The target is a type 11 methyltransferase from Desulfonatronovibrionaceae. Its binding site draws on helices, strands and loops, and mixes aromatic and aliphatic side chains with lysines and exposed backbone groups.

Target sequence: MVNNLYNLIISDVTRLCYKNCMNYYPDNSVILDVGIGNGVMLKKNHELIKKKNLQITGLDINKYYLEHCRKLINAYDLQDQVQVLHQSVTTYDPPHEGYFDYVFFGMSFMLMEDQKAVLDRAKKWVKPDGEVIFFQTMFKNRSKFMEFVKPRLKFITTVDFGKVTYENDFYALLNEENLSPCKDMLLKKNVFKGECRMIVTQPEQSVGS

Starting minibinder, 73 residues: GLNYKKLLEALKKMFKNAKNVEEMEDVASAAIEPYDILSSHYGGNSPEDKKFKKELSELIADMKKKIEEKKAQ

All structures and outcomes described here are computed predictions, and none has been measured experimentally.

The binder's second helix supplies most of the starting interface, running from target Phe145 and Phe192, past Phe161, to the target loop around Gly35 and Asn38. The first and third helices add flanking contacts. Each variant is made from the running best, initially the starting design, and compared with it.

Changing binder Leu38 to Ile, in the second helix, is predicted to be harmless. Either isomer rests against target Phe161, which suggests that this hydrophobic contact tolerates a change in branching. Contacts shift elsewhere without net benefit, and Leu38 stays.

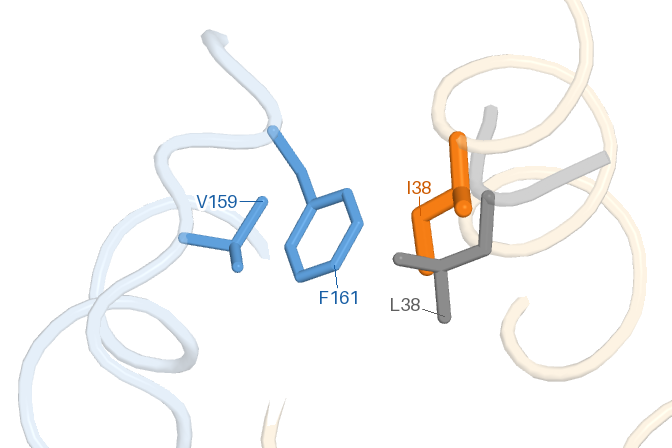
Binder Leu38 to Ile, with the old side chain in gray, the new one in orange, and target Val159 and Phe161 in blue. Here and below, any dashes link polar atoms that lie close in one sampled model; the text counts only contacts that most of the models share.

Asp26 to Phe with Tyr35 to Val, both in the second helix, weakens predicted binding. Binder Asp26 hydrogen bonds to target Ser143, forms a salt bridge with Lys193 and lies against Phe145 and Met146, while binder Tyr35 touches target Ile10. The variant cannot be placed reliably on the target, so its contacts are unknown, although phenylalanine cannot supply the polar bonds of aspartate. Neither mutation is kept.

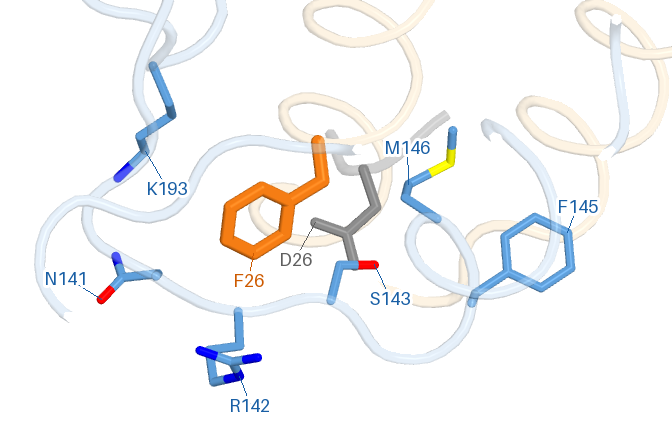
Binder Asp26 to Phe, near target Ser143, Phe145, Met146 and Lys193.

On its own, binder Asp26 to Val is predicted to be harmful. The modelled binding arrangement is again uncertain, but here the effect belongs to position 26. The likely cause is loss of the carboxylate that pairs with target Ser143 and Lys193, and the aspartate is retained.

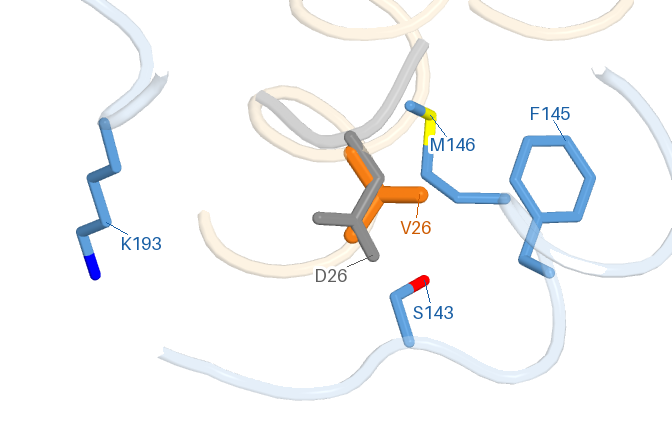
Binder Asp26 to Val, with target Ser143, Phe145, Met146 and Lys193.

When Asp26 to Tyr is combined with Asp36 to Gly in the same helix, predicted binding is weaker. In the running best, binder Asp36 contacts target Val13 and forms a salt bridge with Lys188. The variant yields no dependable complex, plausibly because it removes both acidic groups and puts a flexible glycine in a helix. The share due to position 36 is unknown, and the starting design stands.

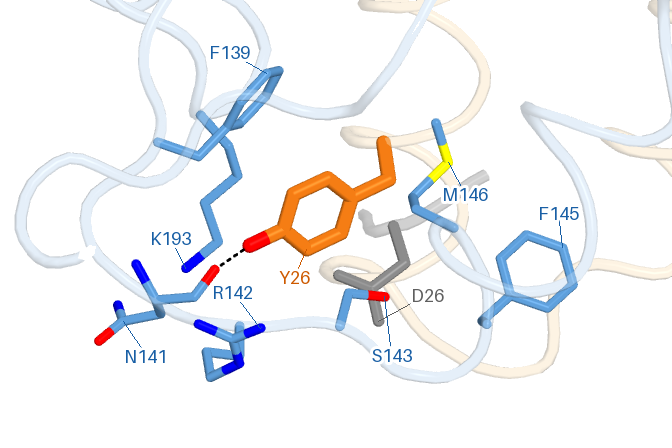
Binder Asp26 to Tyr, among target residues including Phe139, Ser143, Phe145 and Lys193.

Binder Ala30 to Leu makes predicted binding much stronger. Alanine at this second-helix position has no persistent contact with the target, whereas leucine reaches target Met146, Val149 and Lys150. The longer side chain probably fills a gap against this target helix, burying nonpolar surface that may include the hydrocarbon stem of the lysine. The gain comes even though binder Leu7 loses touch with target Leu153, and this variant becomes the running best.

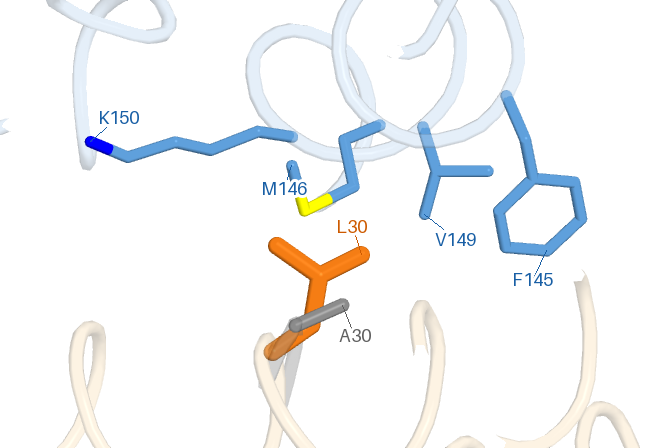
Binder Ala30 to Leu, facing target Phe145, Met146, Val149 and Lys150.

Leu7 to Asn in the first helix, together with Glu33 to Tyr in the second, is predicted to be harmful. Binder position 7 still touches target Thr157. Tyr33 keeps the contact with target Thr137 and hydrogen bonds to the backbone of Lys163, but gives up the glutamate's salt bridge to target Lys150. Either that loss or a polar residue in place of leucine could be responsible. New contacts elsewhere, including a salt bridge from binder Glu22 to target Lys193, do not compensate, and the pair is dropped.

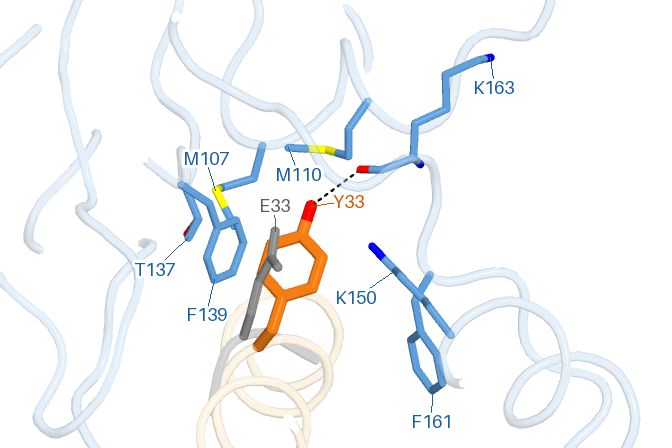
Binder Glu33 to Tyr, with surrounding target residues including Thr137, Lys150 and Lys163.

Near the end of the second helix, the pair Ser40 to Phe and His41 to Lys is predicted to be helpful. Binder Ser40 touches target Met107 and makes a backbone hydrogen bond to Thr14. Phe40 preserves these and settles among target Thr14, Cys17, Tyr18, Phe104, Gly106 and Phe135. Binder Lys41 keeps the histidine's hydrogen bonds to the backbone of target Gly35 and Asn38, loses those to Gly106 and Met107, and touches Ser108. Filling an aromatic-rich pocket seems the likelier source of the gain, but neither mutation is tested alone. Both are carried forward.

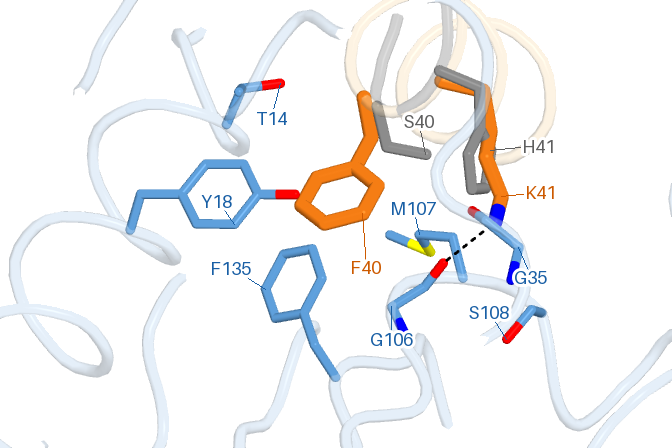
Binder Ser40 to Phe and His41 to Lys, with target Thr14, Tyr18, Gly35, Gly106, Met107, Ser108 and Phe135.

Binder Glu23 to Lys, early in the second helix, leaves predicted binding about the same. Both side chains lie against target Phe145, so the contact appears to depend on their methylene groups more than on charge. The running best keeps Glu23.

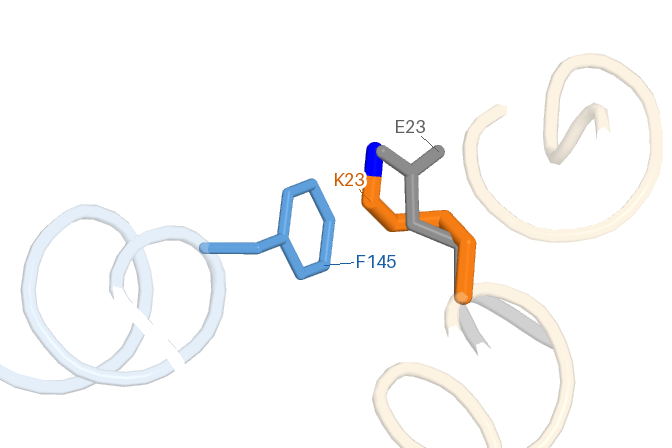
Binder Glu23 to Lys, beside target Phe145.

With Leu30 to Pro and, in the third helix, Ile60 to Thr, predicted binding is much weaker. Pro30 retains the contact with target Met146 but loses Val149 and Lys150, and Thr60 touches target Val191 in place of Ile9 and Phe192. Proline also lacks the amide hydrogen needed within a helix, so it may distort the main binding element as well as reduce packing. The effects of the mutations cannot be separated, and both are discarded.

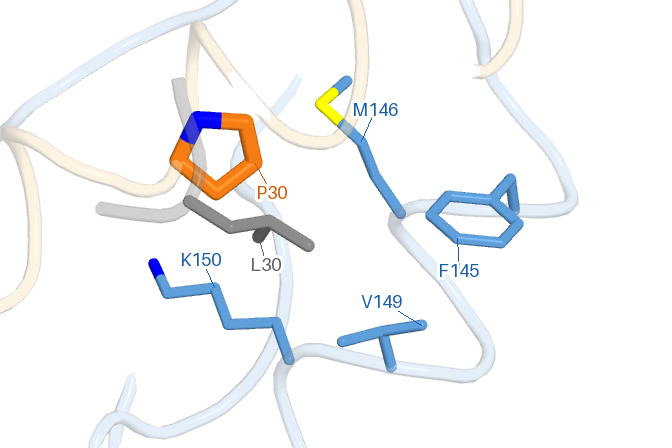
Binder Leu30 to Pro, opposite target Phe145, Met146, Val149 and Lys150.

Ile67 to Met, in the binder's third helix, is predicted to be harmless. Methionine meets target Phe192 as isoleucine does, consistent with a contact that accepts either nonpolar shape. The running best is unchanged.

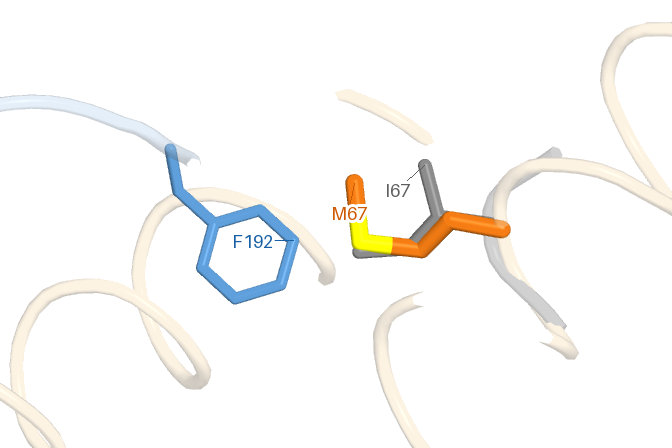
Binder Ile67 to Met, next to target Phe192.

Binder Glu23 to Gln has little effect on predicted binding. The neutral amide maintains the contact with target Phe145, so negative, positive and uncharged residues of broadly similar length fare alike here. The mutation is not adopted.

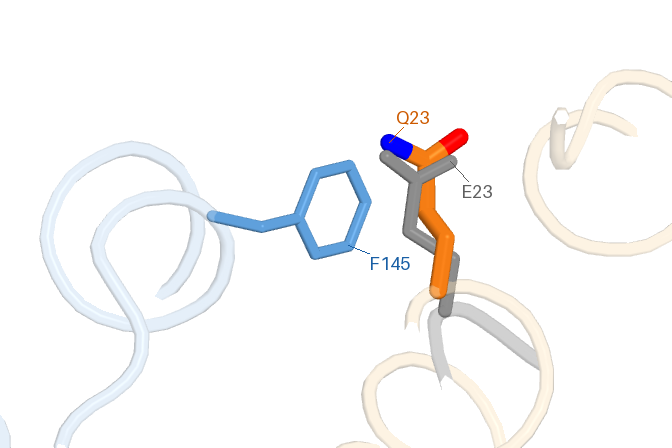
Binder Glu23 to Gln, alongside target Phe145.

Leu30 to Val with Tyr42 to Trp, at the end of the second helix, is predicted to be harmful. Val30 reaches target Met146 but not Val149 or Lys150, and binder Glu23 loses its contact with target Phe145. Trp42 keeps the backbone hydrogen bond to target Asn38 and the packing against Tyr65, adding a hydrogen bond to Tyr65 and a contact with Val159. This pattern points to the shorter, less helix-friendly valine, though a cost from tryptophan cannot be excluded. Leu30 and Tyr42 remain.

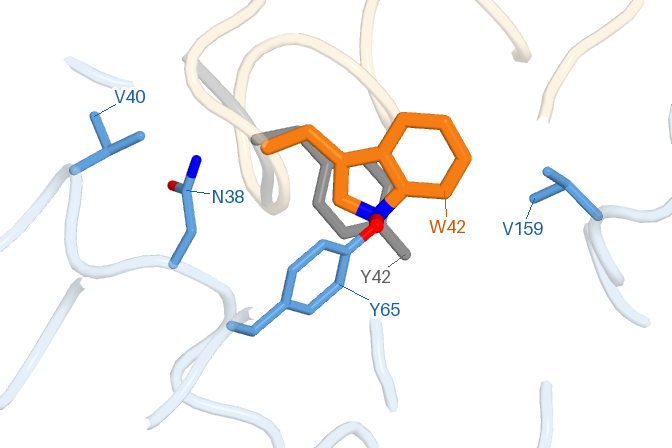
Binder Tyr42 to Trp, with target Asn38, Val40, Tyr65 and Val159.

Gly43 to Leu, in the loop after the second helix, and Lys54 to Phe, in the third helix, together give stronger predicted binding. Both positions only graze the target: Gly43 at Asn38 and Val40, Leu43 at Val40, Lys54 at Tyr6, and Phe54 at Val2. Elsewhere, binder Lys41 gains a hydrogen bond to the backbone of target Met107, and binder Ser29 loses its packing against target Lys193. These small shifts do not clearly explain the result. Both mutations join the running best.

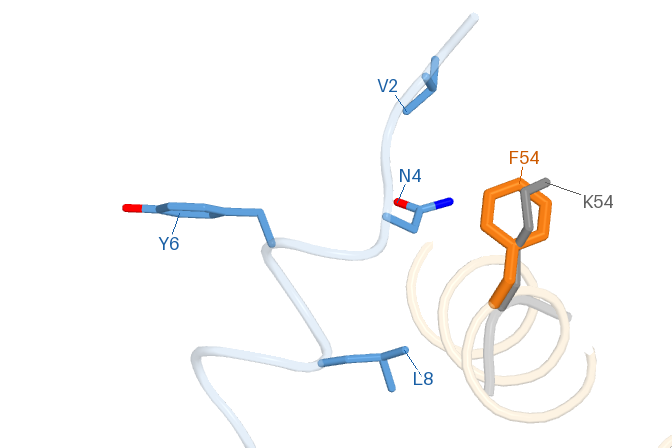
Binder Lys54 to Phe, with target Val2, Asn4, Tyr6 and Leu8.

Binder Tyr35 to Ile weakens predicted binding. In this background neither residue holds a lasting contact with the target, so the interface offers no direct explanation. Tyrosine may support the binder's own fold better than the β-branched isoleucine, and it is retained.

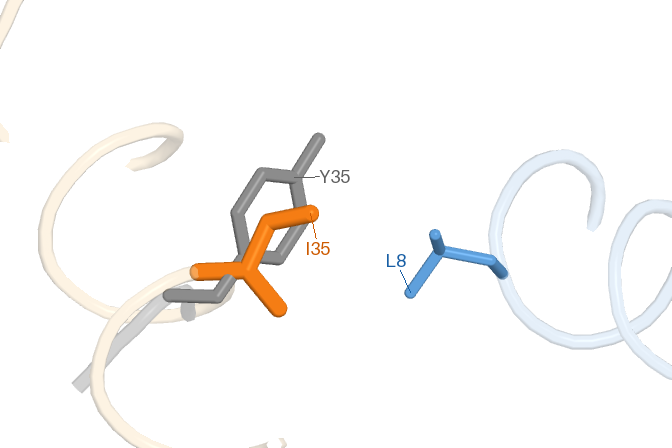
Binder Tyr35 to Ile, shown with target Leu8.

Ser39 to Asn in the second helix, paired with Lys64 to Ala in the third, is predicted to be harmless. Asn39 loses the serine's backbone hydrogen bond to target Thr14 and only brushes that region. Ala64 keeps the lysine's contact with target Phe192 but not with Val191. The lost interactions appear dispensable, but the pair brings no advantage and is not kept.

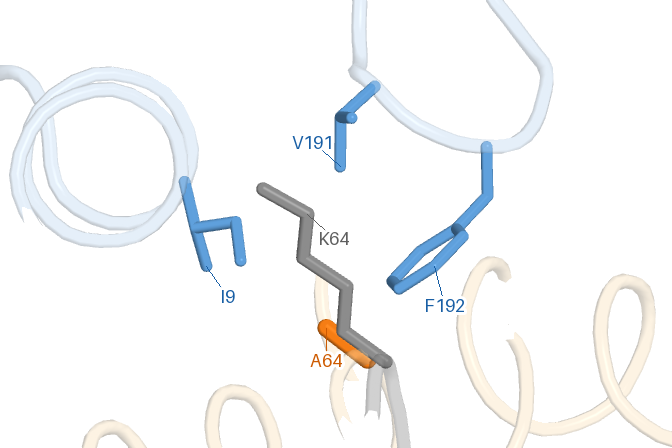
Binder Lys64 to Ala, near target Ile9, Val191 and Phe192.

The best design overall carries Ala30 to Leu, Ser40 to Phe, His41 to Lys, Gly43 to Leu and Lys54 to Phe. Its predicted binding is much stronger than that of the starting design, and its interface is modelled with confidence.

Final sequence: GLNYKKLLEALKKMFKNAKNVEEMEDVASLAIEPYDILSFKYLGNSPEDKKFKFELSELIADMKKKIEEKKAQ

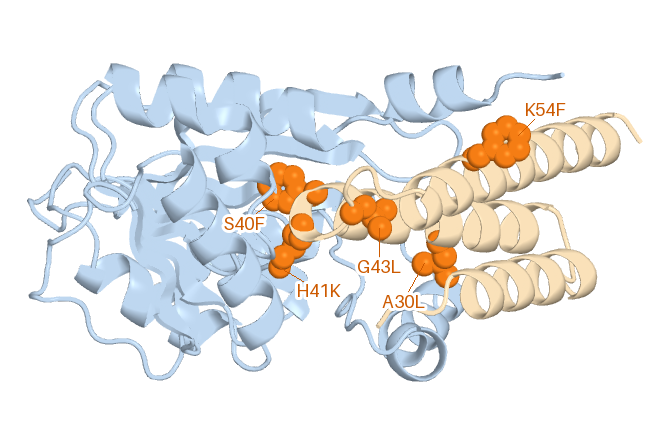
The whole final complex, with the target in pale blue, the binder in pale orange, and side chains that differ from the start as orange spheres.

Against this target, the predictions favor an intact central helix that combines hydrophobic packing with well-placed acidic residues. The clearest preferences are leucine at binder position 30, spanning target Met146, Val149 and Lys150, and aspartate at position 26, paired with target Ser143 and Lys193. Binder Glu33 and Asp36 meet target Lys150 and Lys188, although their value is inferred only from double mutations. Binder Phe40, in the pocket lined by target Tyr18, Phe104 and Phe135, is favored together with Lys41 against the target backbone. Binder Leu43 and Phe54 are also favored as a pair, for unclear reasons.

Nonpolar residues at binder positions 38 and 67 cover target Phe161 and Phe192 with some freedom of shape, and position 23 tolerates either charge. The predictions argue against replacing Asp26 with a hydrophobic or aromatic residue and against isoleucine in place of Tyr35. They also disfavor alanine at position 30 and, on the evidence of paired mutations, valine or proline there.